Biochemist: The target is a STAS/SEC14 domain-containing protein from Shewanella: MIRLKPGFDHDTIALEASGMIEADDYSRVLIPALEQALKDHASVRIWYEIADGCRGVSLLSLWQDVLLGLFHLDDFRRIAILTNRPAFRRMGELIGLFMPCPVCVFSLDEVQIAKIWLCQSR

The starting nanobody, numbered sequentially along its chain, is: EVQLVESGGGLVQPGGSLTLSCAASGFTVSSVINAWYRQAPGKKRELVAFIFFGGRTYYMDSVKGRFTISRDNAKNSVYLQMNSLRAEDTAVYYCAAADVEDLVLSWGQGTLVTVSS

Modelled complex:
Amino acid sequence: MIRLKPGFDHDTIALEASGMIEADDYSRVLIPALEQALKDHASVRIWYEIADGCRGVSLLSLWQDVLLGLFHLDDFRRIAILTNRPAFRRMGELIGLFMPCPVCVFSLDEVQIAKIWLCQSR
Amino acid sequence: EVQLVESGGGLVQPGGSLTLSCAASGFTVSSVINAWYRQAPGKKRELVAFIFFGGRTYYMDSVKGRFTISRDNAKNSVYLQMNSLRAEDTAVYYCAAADVEDLVLSWGQGTLVTVSS
């Protein structure tokens, strides 16, 4: 399940992934939110929080099929990924090597630092 | 030991074509993400194109439709076909590779492409 999180600025798409993630969770939740935010903003910030025990997440598929496949590289201003799983940290860091915007991975107990980082202008 | 060696750079007229080659050793090109970067004089090094270990390709908007990244597993090599070259494509082109385990880009020495009017 993917849910939009409240309490972020208008240019920020904040997601929490929990339980089982299926391919249509992105098309039902993330893609419409990105499309709407990009009508009002030149670029958007992303907060992707992966709860402990969440299953079916593929950061590679999110990157290849959604971010790179459906949107422009310049549509993204900053991307924060929050996860305690080392494999997702490594994949998030790999994505950051090839994205023109800053991408950073945080532990789930680093919410305050991650929010400060995500709100930086550049 | 990981090594990347670029070749195929040179002087070409606007509208012309070049093929850049990147010979890899110490790893298999199909098992990593391969990329081409370029650095024009006085500019920062910028991504041009990359190819995923599954074969999907992505391009910077300024080269989309003109450049093609590919790889040849038999030669353990990566290529950049550059068509419809423009003066602004003048740069040193670098081959790079990233393994998901190491999270470090390995770089070649660069090959110069000059598009002269």

Every structure and binding outcome discussed here is computed rather than measured.

The first candidate is F52L, in the binder's CDR2, where F52 rests against target L60, W63, Q64 and L68. Would dropping it mean missing a better binder?

Structural biologist: Yes, keep it; predicted binding is far better. L52 touches only target W63, and binder L47 gains target F98, while binder R56 and Y58 lose some contact with target Q64. The smaller side chain may let the binder settle better against the helices. This becomes the best design so far.

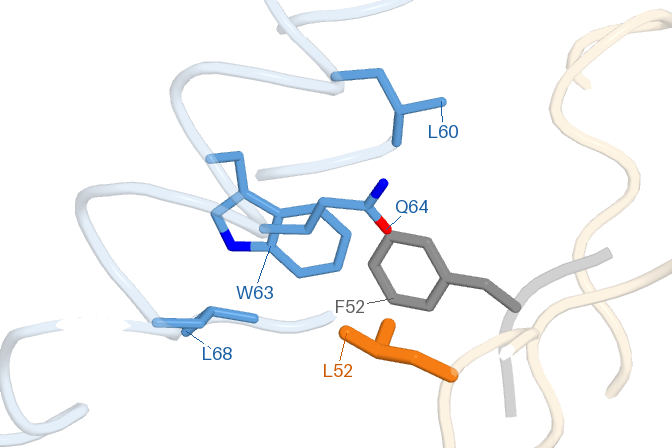
F52L is shown with the old side chain in gray, the new one in orange, and target L60, W63, Q64 and L68 in blue. Each close-up shows one of several predicted models, with close polar atoms joined by dashes; some don't hold up in repeat predictions, and the text doesn't count them.

Biochemist: Binder Y58 now lies against target L68 and hydrogen-bonds to its backbone. Does Y58I give the target a stronger partner?

Structural biologist: No, a weaker one is predicted. I58 touches target L68 and L73 but has no hydroxyl, so the lost hydrogen bond is the likely cost. Y58 stays.

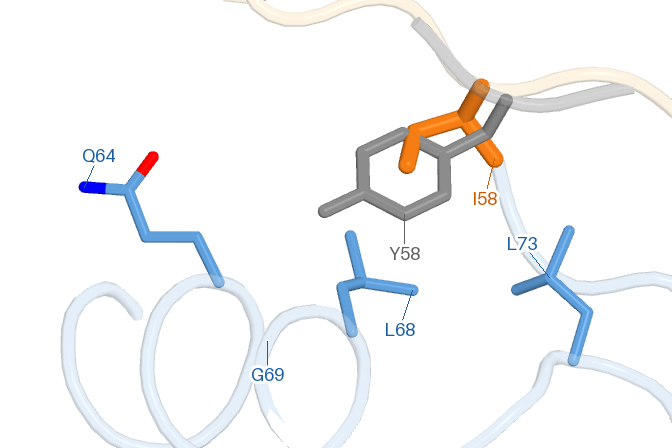
Y58I is shown with target Q64, L68, G69 and L73.

Biochemist: Binder R56 forms a salt bridge with target D65 and a hydrogen bond to the Q64 backbone, while binder L103 contacts target R90 and M91. Does R56D with L103I hurt or help?

Structural biologist: It hurts predicted binding, so neither is kept. D56 only grazes target Q64, and I103 meets target R90, E93 and L94. Replacing a salt bridge with like charges could explain the decline, though this pair alone cannot separate the changes.

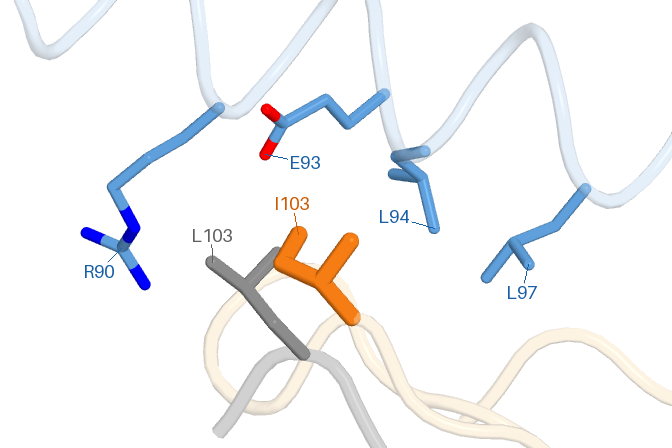
L103I is shown with target R90, E93, L94 and L97, the old binder laid onto the new pose.

Biochemist: Binder A98, in CDR3, sits against target F98. Is binding increased, decreased or unchanged by A98S?

Structural biologist: Sharply decreased in the prediction, with no reliable placement of the binder. A polar hydroxyl probably suits this close hydrophobic contact poorly. A98 stays.

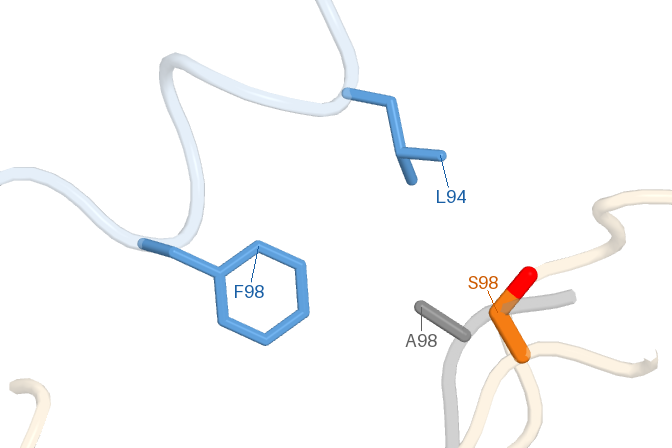
A98S is shown with target L94 and F98, the variant laid onto the earlier design's pose.

Biochemist: Does L103I alone, at the binder's contact with target R90 and M91, leave affinity intact?

Structural biologist: Yes, predicted affinity is about the same, and L103 stays. I103 touches target R90, E93, L94 and L97, so this patch seems to accept either aliphatic shape. That points to R56D as the cause of the earlier pair's decline.

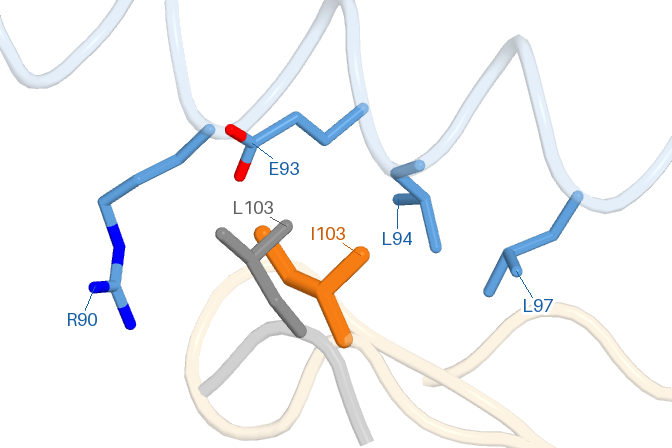
L103I is shown beside target R90, E93, L94 and L97, with the old binder overlaid on the new pose.

Biochemist: Binder F50, in CDR2, nestles among target W63, L68, L73 and F98. Is F50V a gain or a loss?

Structural biologist: Seemingly a large loss, and the prediction settles on no clear binding position. Valine is probably too short to bridge those hydrophobic residues as the phenyl ring does. F50 stays.

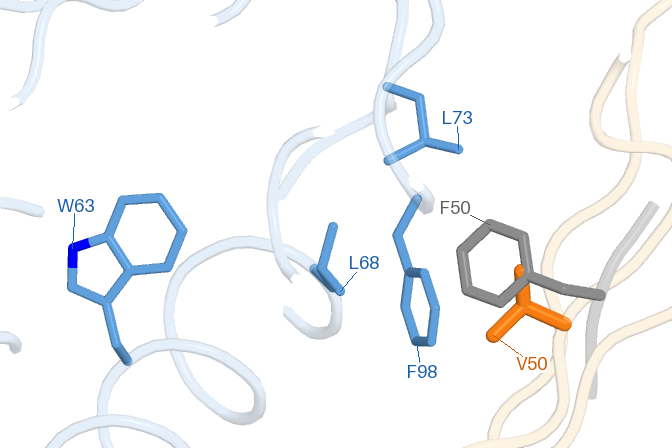
F50V is shown with target W63, L68, L73 and F98.

Biochemist: Binder A35, in CDR1, also touches target F98. Would I miss a better binder by dropping A35V?

Structural biologist: No, drop it; computed binding declines steeply, leaving no trustworthy complex to inspect. Valine is still hydrophobic, so the likely problem is too little room for its extra methyl groups.

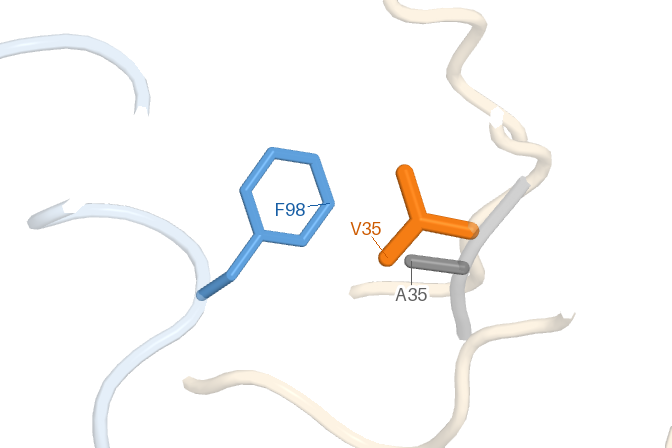
A35V is shown with target F98.

Biochemist: Binder Y59 only brushes target L73. Does Y59W make a stronger partner than the best design so far?

Structural biologist: No, an equivalent one is predicted, so Y59 stays. W59 also just skims target L73, and binder L52 gains target Q64. The position seems too peripheral for a larger ring to matter.

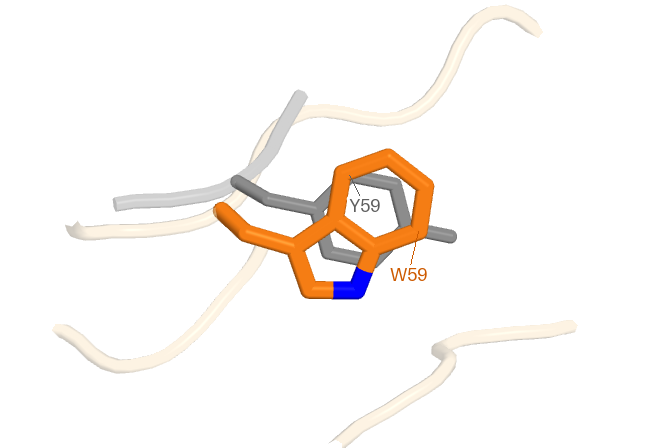
Y59W is shown with no target residue near enough to draw.

Biochemist: In CDR3, binder V104 has no consistent target contact, while L105 leans on target L97. Say whether V104T with L105I hurts or helps.

Structural biologist: It helps predicted binding, and both changes join the best design so far. T104 lightly touches target L94, I105 keeps target L97, and binder V100 shifts from target L94 to L60. A more polar residue at 104 or different branching at 105 may reposition the loop, but neither can be credited alone.

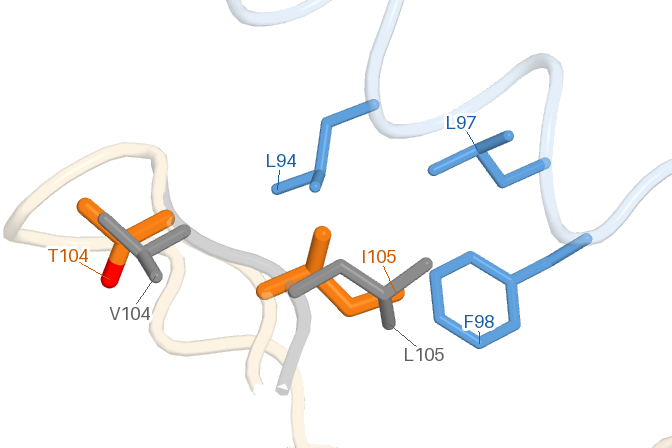
V104T and L105I are shown with target L94, L97 and F98.

Biochemist: Binder I33 contacts target W63 and F98, and binder F50 touches both of those and target L68. How would you classify the effect of I33L with F50W?

Structural biologist: Modelled binding is greatly decreased, so both are set aside. L33 keeps the same partners. W50 touches target L68, L73 and F98 and hydrogen-bonds to the F98 backbone, but loses W63. The larger ring may fit poorly, although I33L could also contribute.

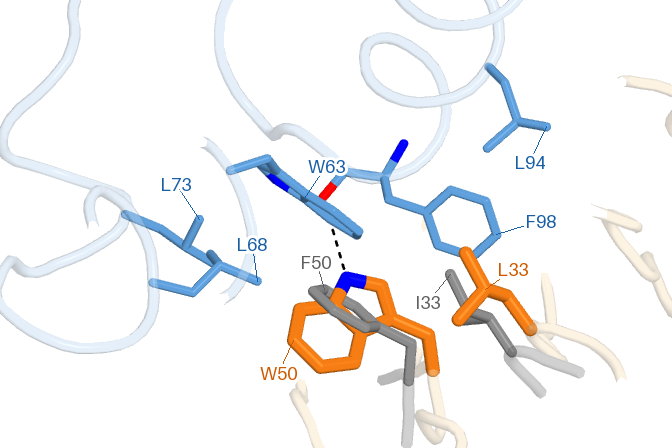
I33L and F50W are shown with target W63, L68, L73, L94 and F98.

Biochemist: Binder F50 spans target W63, L68 and F98, and binder I105 meets target L97. Does F50G with I105K leave affinity intact?

Structural biologist: No, expected affinity drops steeply, and no dependable pose emerges. Glycine removes the ring and lysine brings charge to a hydrophobic contact, so either could be responsible. Neither is kept.

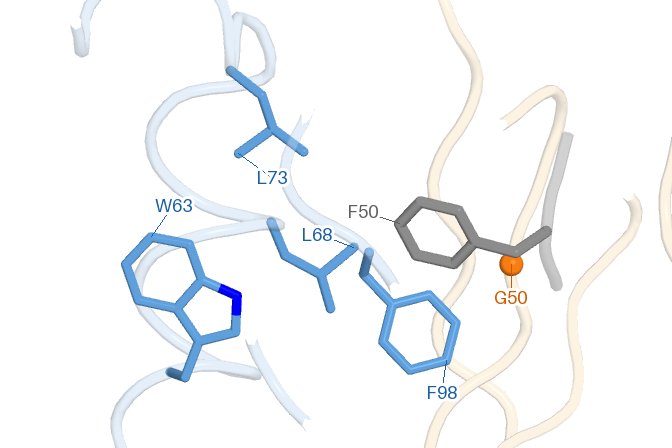
F50G is shown with target W63, L68, L73 and F98.

Biochemist: Binder L52 touches target W63 and Q64, while binder Y58 contacts target L68 and L73 and bonds to the L68 backbone. Is L52F with Y58R a gain or a loss?

Structural biologist: Seemingly a heavy loss, with the predicted placement too uncertain to give contacts. The pair restores the previously less favored phenylalanine and removes tyrosine's ring and hydroxyl, so both changes may contribute. L52 and Y58 stay.

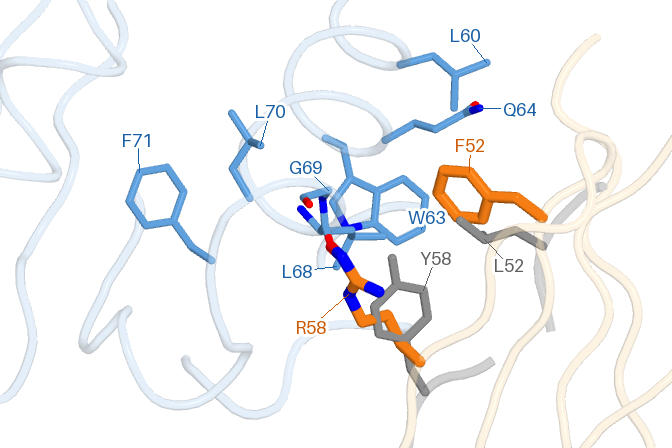
L52F and Y58R are shown with target residues including L60, W63, Q64 and L68.

Biochemist: F50L puts leucine in place of the binder's ring between target W63, L68 and F98. If I drop it, do I miss a better binder?

Structural biologist: No, drop it; predicted binding is far worse, with no well-defined complex. Hydrophobicity alone appears insufficient here, perhaps because leucine lacks a flat face for the target's aromatic residues.

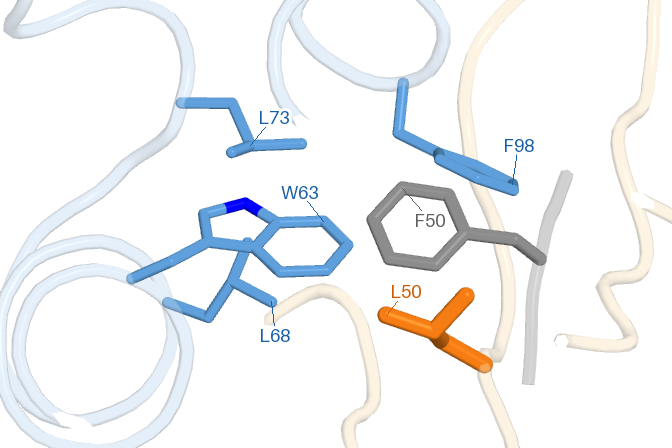
F50L is shown with target W63, L68, L73 and F98.

Biochemist: At that same contact with target W63, L68 and F98, does F50M make the binder a stronger partner?

Structural biologist: No, a much weaker one is expected, and its position on the target is unresolved. Methionine is long and flexible, but probably cannot reproduce the rigid ring's fit. F50 stays.

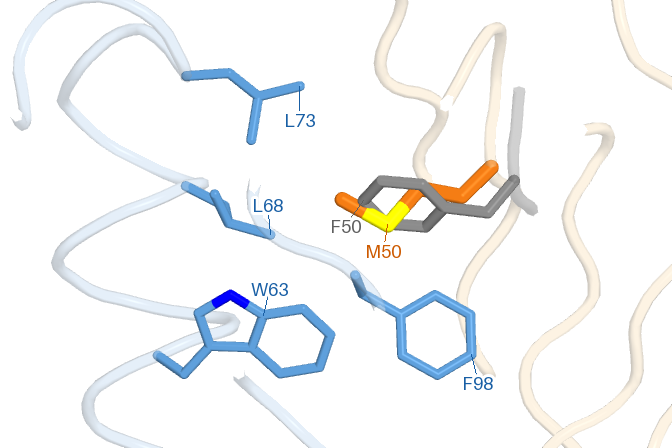
F50M is shown with target W63, L68, L73 and F98.

Biochemist: Binder F53, in CDR2, rests on target L60. Does F53Q hurt or help?

Structural biologist: It helps predicted binding and is carried forward. Q53 hydrogen-bonds to target Q64, while binder L52 trades target W63 for L68. With a polar partner in reach, an amide seems to serve this spot better than a hydrophobic ring.

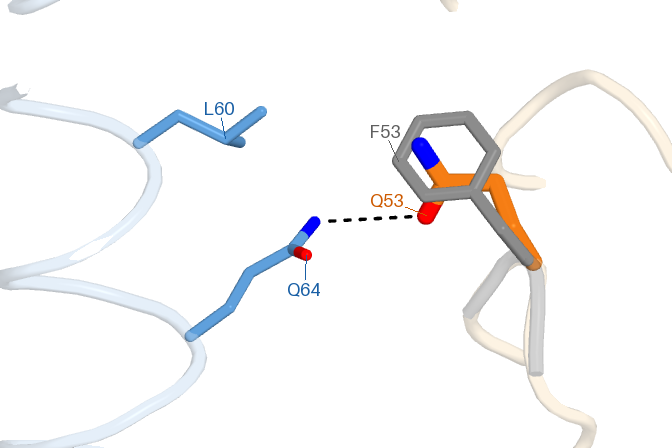
F53Q is shown with target L60 and Q64.

Biochemist: In this updated design, binder F50 still contacts target W63, L68 and F98. Is binding increased, decreased or unchanged by F50V?

Structural biologist: Greatly decreased in the prediction, so F50 stays. V50 reaches only target F98, and binder R56 replaces Y58 in bonding to the target's L68 backbone. That rearrangement apparently cannot make up for the missing ring.

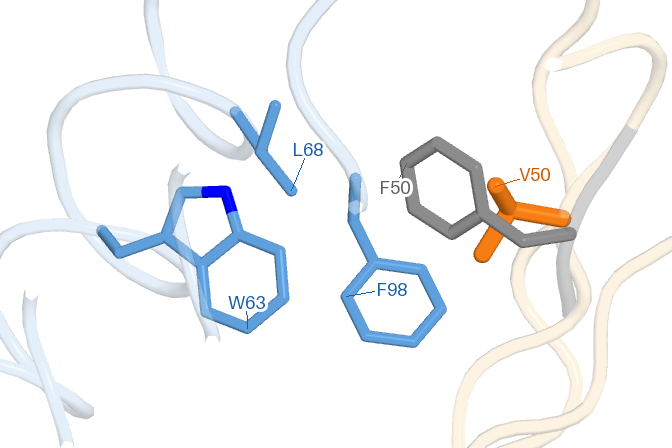
F50V is shown with target W63, L68 and F98.

Biochemist: Which design is best overall?

Structural biologist: The one carrying F52L, F53Q, V104T and L105I. Its interface is confidently modelled, and it is predicted to bind far better than the start. Its sequence is: EVQLVESGGGLVQPGGSLTLSCAASGFTVSSVINAWYRQAPGKKRELVAFILQGGRTYYMDSVKGRFTISRDNAKNSVYLQMNSLRAEDTAVYYCAAADVEDLTISWGQGTLVTVSS

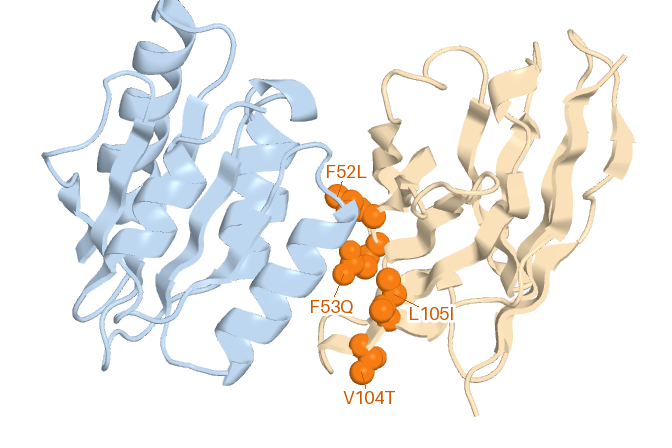
The whole final complex is shown with the target in pale blue, the binder in pale orange and the side chains that differ from the start as orange spheres.

Biochemist: What does this target want from a binder?

Structural biologist: The predictions favor a close fit to its largely hydrophobic helical surface. Binder F50 is central, bridging target W63, L68 and F98, and every candidate replacing it fares far worse. Around target F98, they favor keeping alanine at binder positions 35 and 98, with binder I33 and L47 supplying further packing.

Elsewhere in CDR2, they favor leucine over phenylalanine at 52, glutamine at 53 to hydrogen-bond with target Q64, and tyrosine at 58 to reach the target's L68 backbone. In CDR3, leucine or isoleucine serves at 103, and T104 with I105 is favored as a pair, near target L94 and L97.

The predictions argue against added bulk at binder position 35, a hydroxyl at 98 and probably a negative charge at 56, near target D65. Enlarging the peripheral ring at binder position 59 brings no expected benefit.